Engineer: The target is a DUF2513 domain-containing protein from Bacillota.

Target sequence: MKLNINCVRDTLIALENMSSLEDGLTPKYLSIEDFENNQNTSKYSKKEIVYTLKKLKEGGLIIANFQYADNELYMATITELTYEGHQYLETISNSKIFDMAMNKLDELGSGVTLDILKALCTKLLKEKLGL

Starting binder: VNLDRLNADQLRRVLDRALRGYADHPLVRMFIRDLVRHARRKGRVSAAEVIDTYRDFMRDNGLPDRHLTRADFDFLQ

A model of the two together, with the target as the first chain:
Amino acid sequence: MKLNINCVRDTLIALENMSSLEDGLTPKYLSIEDFENNQNTSKYSKKEIVYTLKKLKEGGLIIANFQYADNELYMATITELTYEGHQYLETISNSKIFDMAMNKLDELGSGVTLDILKALCTKLLKEKLGL
Amino acid sequence: VNLDRLNADQLRRVLDRALRGYADHPLVRMFIRDLVRHARRKGRVSAAEVIDTYRDFMRDNGLPDRHLTRADFDFLQ
Repeated sequence: MKLNINCVRDTLIALENMSSLEDGLTPKYLSIEDFENNQNTSKYSKKEIVYTLKKLKEGGLIIANFQYADNELYMATITELTYEGHQYLETISNSKIFDMAMNKLDELGSGVTLDILKALCTKLLKEKLGL
Repeated sequence: VNLDRLNADQLRRVLDRALRGYADHPLVRMFIRDLVRHARRKGRVSAAEVIDTYRDFMRDNGLPDRHLTRADFDFLQ
């Protein structure tokens, strides 16, 4: 299964929006179903949402726990973006920069990683700002 | 009771009893719901699978180091 960078961005946006630390005292545990029902992510299949969440956790961008019974995923809990996750989302959040990055990645035909997407969006943003 | 082939209702009874001190814990409620749903979808689950899964859940979420054992299933008789 390939990483879908649209699903990456939409999942990070959905997590930022659903994450509640307003009282700061009570943990809020989001489930896969919360992402299936969120307007930003409901267009993706359960399999694609789960794959994306796993890659975001592996990349250190989210706090999540995946629980298995006999090698089958039966439960997932997602709580928040990490510090790096917030920074990552800010880097890729501009839709014009993100669309430019997508077009360049399609031109190259290469597989996408979270690091490559961030680096490309950073470069394009710097170019737009004359840095 | 066949401990190699527990149904979802038997599993719920075991978990409700074992985790009765955690009735208000949101993560524990999710664990019970989701593991019971897993057993219902599979049609059955073994006590060995439940014991291993319970241990992994408790450890991975920093909950008390209490083990579920086969004796915890004896009340299903």

Every structure and binding outcome here is predicted from a model of the complex, not measured. What does L27I+M30Y do to the binder?

Analyst: It is predicted to be strongly deleterious. In binder helix 2, L27 rests against target Y29 and T77, and M30 against target M75 and T77. The variant has no reliable placement on the target. A rigid tyrosine may fit poorly where methionine can bend, but either substitution could be responsible.

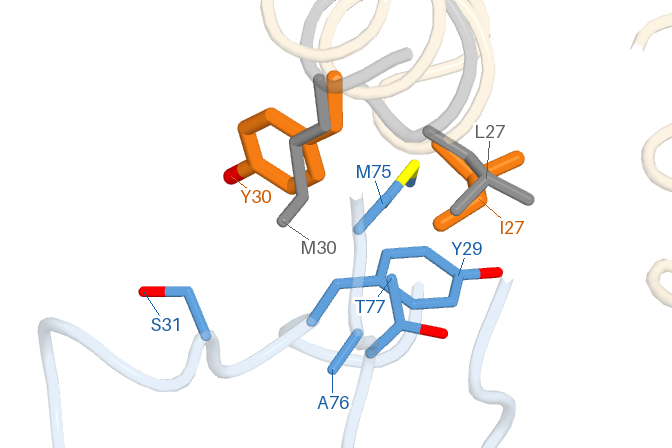
L27I+M30Y near target Y29, M75 and T77, with old side chains gray, new ones orange and target residues blue. The close-ups each come from a single predicted structure, whose polar contacts are dashed; only those that persist from model to model count as bonds in the text.

Engineer: What about H38F+N61F?

Analyst: The pair is computed to be favorable and gives the new working design. In helix 2, F38 keeps histidine's contacts with target A69, E72 and Y74. In helix 3, F61 trades a hydrogen bond to target N65 for packing against N65, Q67 and T77. Binder D60 gains a hydrogen bond to target Q67, while binder P26 and L27 lose target Y29 and T77, respectively. The rings may bury more of the target's strand surface, though their contributions cannot be separated.

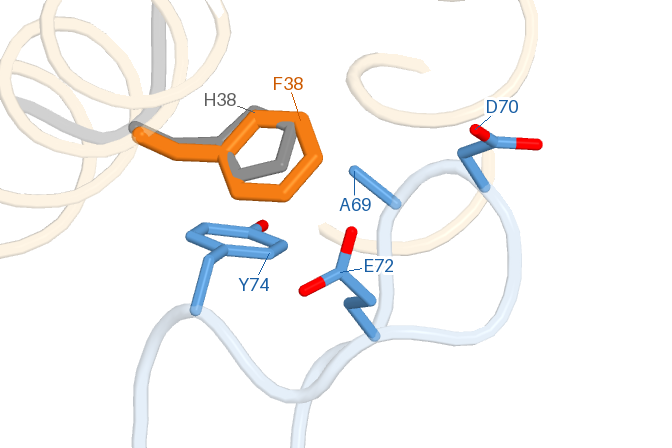
H38F beside target A69, E72 and Y74.

Engineer: How does T53A fare on that background?

Analyst: It is predicted to be neutral and is not kept. Alanine at this helix 3 position still touches target Y74, suggesting that threonine's hydroxyl adds little.

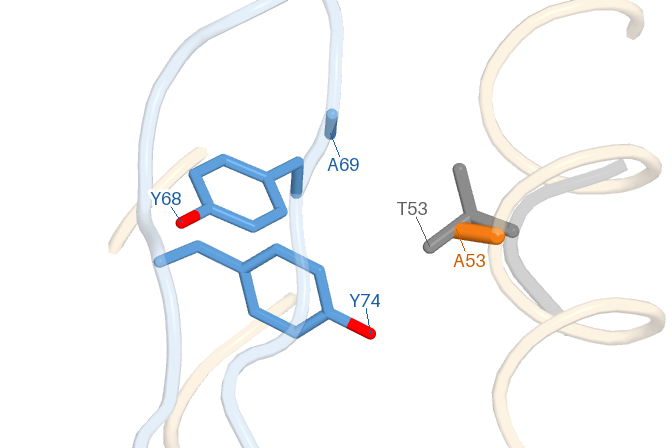
T53A with target Y68, A69 and Y74.

Engineer: And F31M+F38V?

Analyst: That scores far below the working design. Binder F31 lies against target Y74 and M75, and F38 also meets Y74. Without these helix 2 rings, the binding arrangement becomes uncertain, possibly because the target tyrosine needs broad aromatic neighbors.

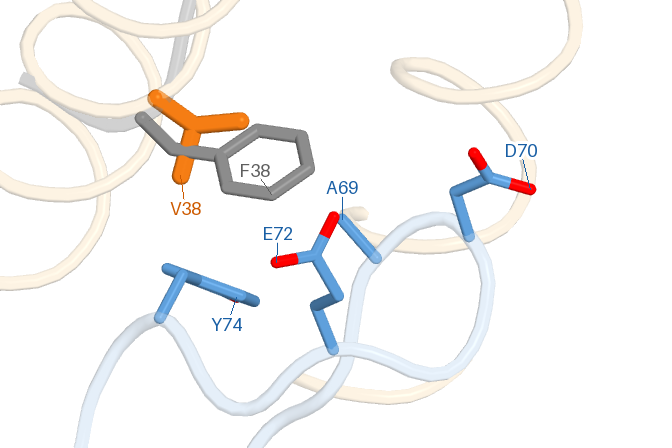
F38V laid onto the earlier design's pose, near target A69, E72 and Y74.

Engineer: What happens with F31R+L35F?

Analyst: It is predicted to be very harmful. Both original helix 2 residues touch target Y74, and the variant yields no dependable complex. Burying arginine's charge in this nonpolar cluster is a plausible cost, but this round does not isolate it.

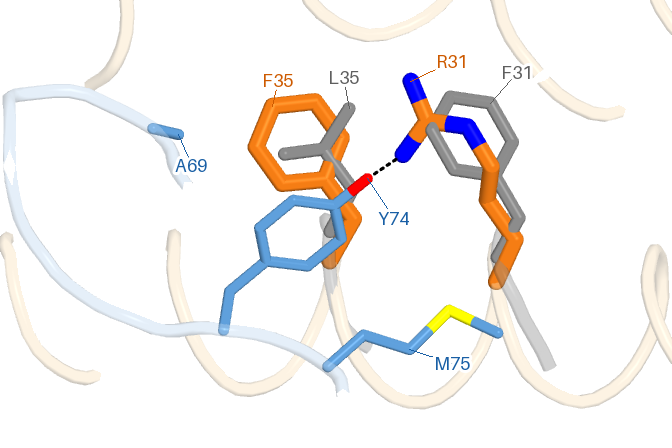
F31R+L35F beside target A69, Y74 and M75.

Engineer: How about L27M+L35I?

Analyst: It is expected to reduce affinity sharply. Binder M27 keeps target Y29 and adds T77, binder I35 still meets target Y74, and binder P26 regains target Y29. These contacts do not explain the drop.

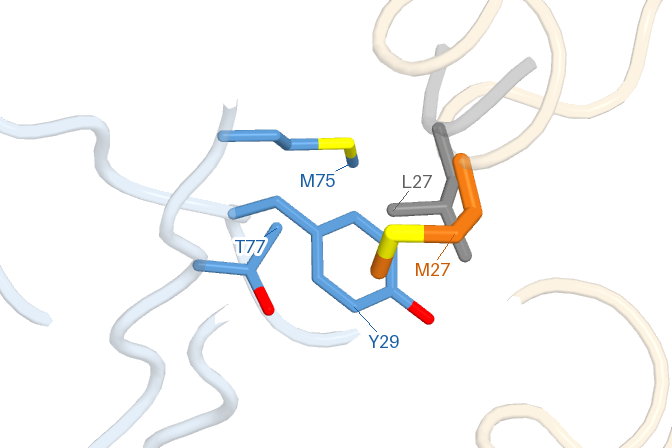
L27M with target Y29, M75 and T77.

Engineer: What does L27F do alone?

Analyst: It is computed to be highly unfavorable. The ring keeps target Y29 and reaches T77, but binder F31 loses target M75, which binder F61 now touches. The extra bulk may disturb the neighboring packing.

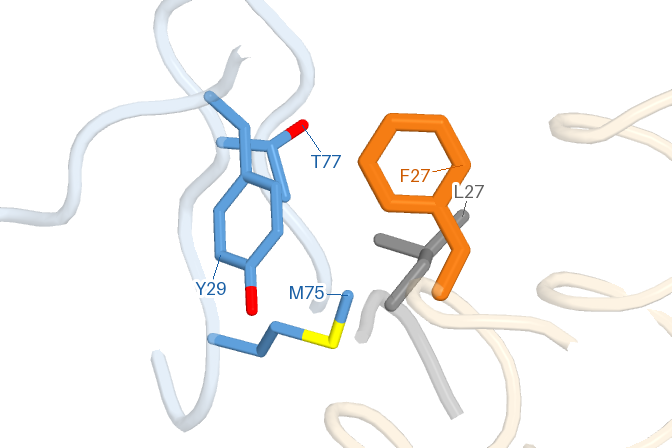
L27F beside target Y29, M75 and T77.

Engineer: And L35F by itself?

Analyst: It is predicted to be harmless, with no clear gain, so leucine stays. Either side chain sits against target Y74. This tolerance points to F31R as the likelier problem in the earlier pair.

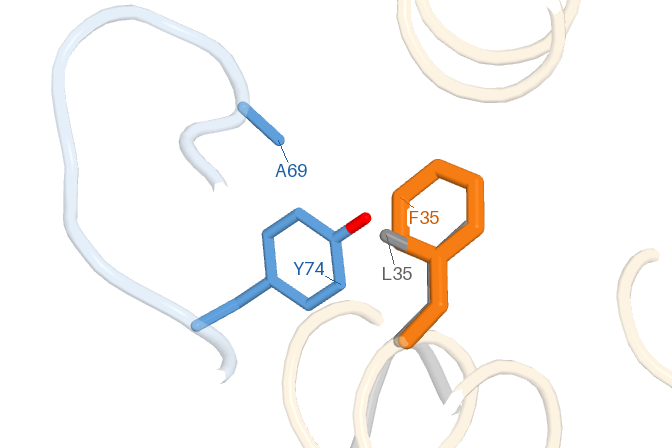
L35F next to target A69 and Y74.

Engineer: What comes of M30F+F38L?

Analyst: It scores far below the working design. Binder M30 touches target S31, M75 and T77, and F30 adds target Y29 and L30. However, binder L38 gives up target A69 and E72, keeping only Y74. The binder shifts, and its F31, D34 and L35 all lose target Y74. The new contacts seem to come at the expense of that central cluster.

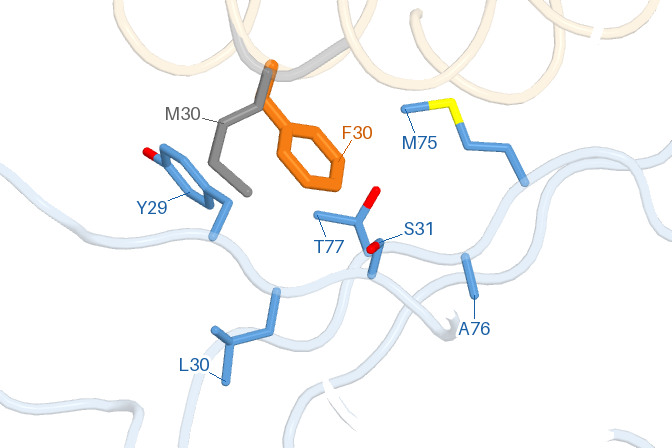
M30F near target Y29, L30, S31, M75 and T77, with the old binder laid onto the new pose.

Engineer: What about L27F+R37H?

Analyst: It is predicted to be strongly deleterious. In helix 2, R37 forms a salt bridge with target E33, whereas the shorter, mostly uncharged histidine finds no lasting partner. Binder F27 again adds target T77, binder F31 again loses target M75, and the binder moves. Since L27F is already damaging alone, the salt bridge's value remains unclear.

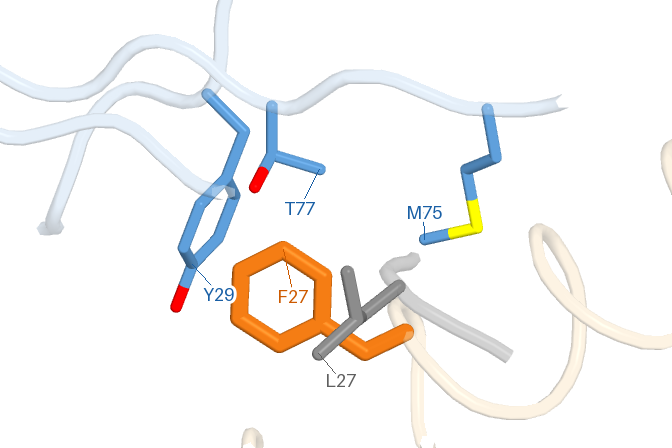
L27F among target Y29, M75 and T77.

Engineer: How does L27V compare?

Analyst: It is expected to enhance affinity and joins H38F+N61F in the working design. Valine retains leucine's contact with target Y29. Binder F61 now reaches that tyrosine too and leaves target Q67, while binder M30 loses target M75. The shorter side chain may make room for F61.

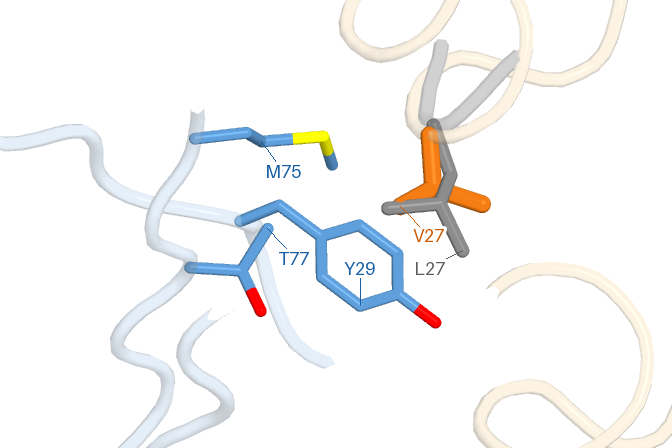
L27V next to target Y29, M75 and T77.

Engineer: What does R29Q+L35F do from there?

Analyst: It scores about level with the working design and is set aside. Neither arginine nor glutamine at binder position 29, in helix 2, holds a target contact, and F35 again stands in for leucine against target Y74. Binder E49 stops packing against target D70 at no evident cost.

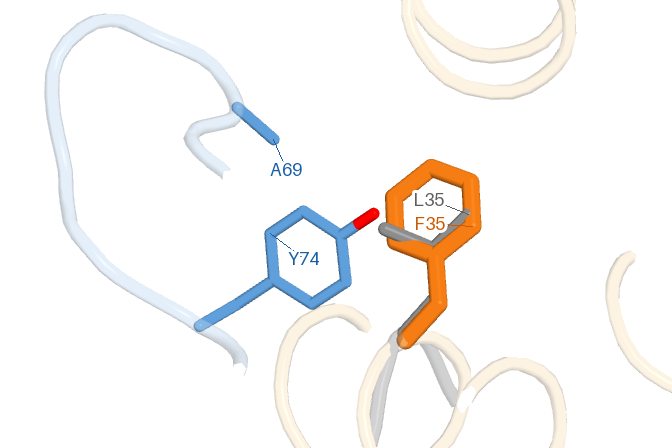
L35F with target A69 and Y74.

Engineer: And F61L?

Analyst: It is computed to be very unfavorable. Phenylalanine spans target Y29, N65 and T77, while leucine only grazes N65 and Q67. Binder D60 also loses a hydrogen bond to target N65, and new contacts from binder M30 and F57 to target M75 do not compensate. The ring's reach and flat face appear to matter beyond simple hydrophobicity.

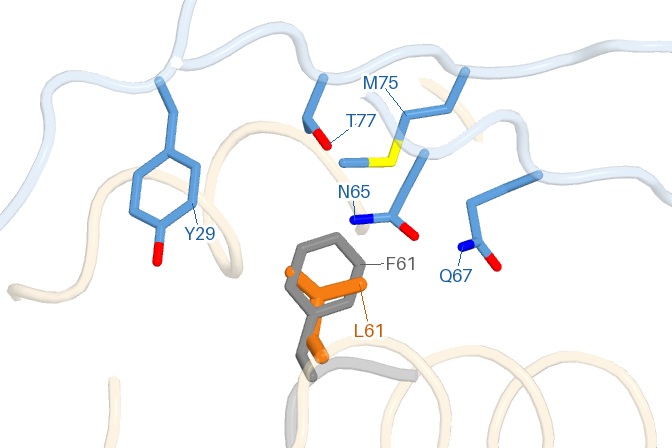
F61L near target Y29, N65, Q67 and T77.

Engineer: What is the result for F31L?

Analyst: It is predicted to be severely harmful. Binder F31 presses against target Y74, and with leucine there is no trustworthy docked arrangement. This single substitution suggests a need for the ring, consistent with the rounds containing F31M and F31R.

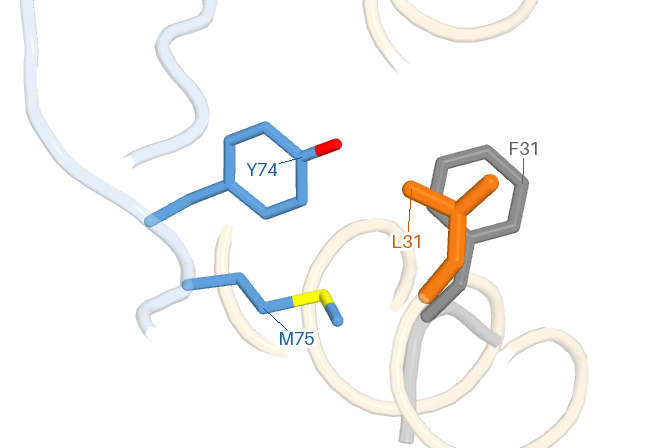
F31L laid onto the earlier design's pose, beside target Y74 and M75.

Engineer: How does R33W+E49L turn out?

Analyst: It is expected to reduce affinity greatly. Binder R33, in helix 2, only brushes target E33. Binder E49, in helix 3, touches target A69 and D70 and hydrogen bonds to the D70 backbone, despite their like charges. The variant cannot be placed reliably. Two hydrophobic side chains may suit these acidic surroundings poorly, but neither is tested alone.

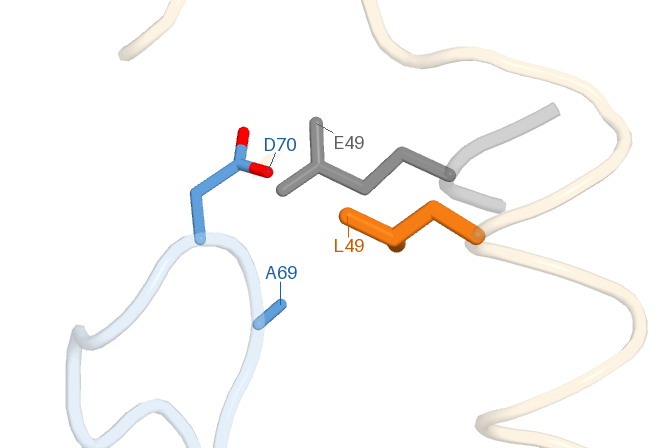
E49L beside target A69 and D70.

Engineer: What about R33N+K42Y?

Analyst: It scores far below the working design, with no well-defined complex. It removes binder K42's salt bridge from helix 2 to target E72, along with a positive charge near target E33. Lost attraction is a possible cause. Because this pair and the previous one both replace binder R33, that residue may matter more than its light contact suggests.

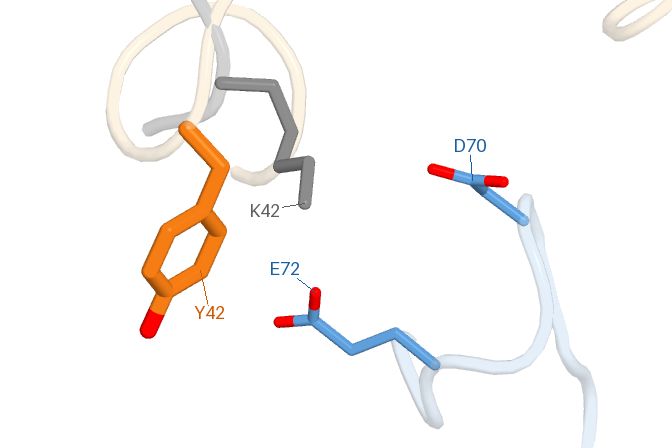
K42Y laid onto the earlier design's pose, near target D70 and E72.

Engineer: And E49N?

Analyst: It is predicted to be neutral, so glutamate stays. Asparagine still touches target D70 but loses A69 and the backbone hydrogen bond, which relief of charge repulsion may offset. Elsewhere, binder F57 gains target Q67 and binder F61 loses target Y29.

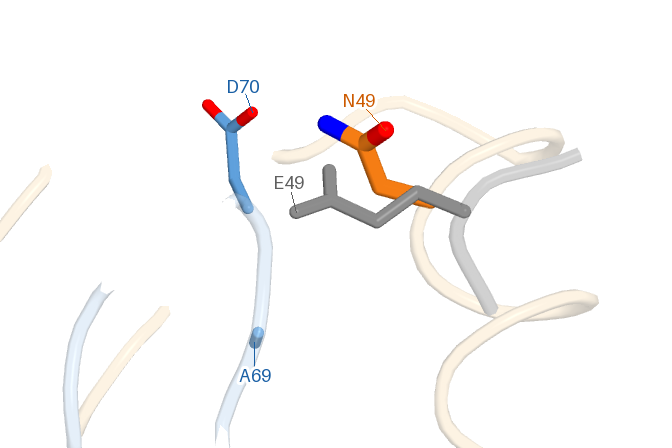
E49N with target A69 and D70.

Engineer: Which design is best overall?

Analyst: The one carrying L27V+H38F+N61F, which scores above the starting binder and has a confidently predicted interface.

Its sequence: VNLDRLNADQLRRVLDRALRGYADHPVVRMFIRDLVRFARRKGRVSAAEVIDTYRDFMRDFGLPDRHLTRADFDFLQ

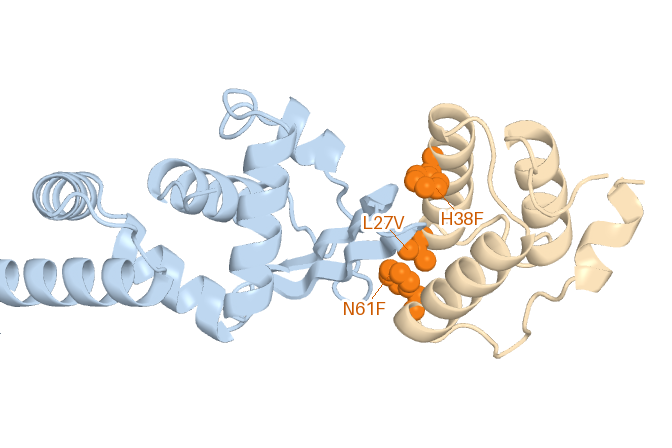
The whole final complex, with the target pale blue, the binder pale orange and the side chains from L27V+H38F+N61F as orange spheres.

Engineer: What does this target want from a binder?

Analyst: The predictions favor a largely nonpolar cluster around target Y74, with phenylalanine at binder position 31 and probably at 38, although 38 only ever changes in pairs. Nearby, 35 accepts leucine or phenylalanine, and 53 threonine or alanine. Around target Y29, N65 and T77, they favor a ring at binder 61 alongside a compact valine at 27, with M30 retained.

Binder R37 pairs with target E33, and binder R41 and K42 with target E72, so keeping those positive charges looks prudent, though none is tested alone. Binder 49 accepts either glutamate or asparagine.

The predictions argue most clearly against phenylalanine at 27 and leucine at 31 or 61. Paired substitutions also caution against aromatics at 30, smaller aliphatic residues at 38, and replacing several charged residues near the target's acidic groups at once.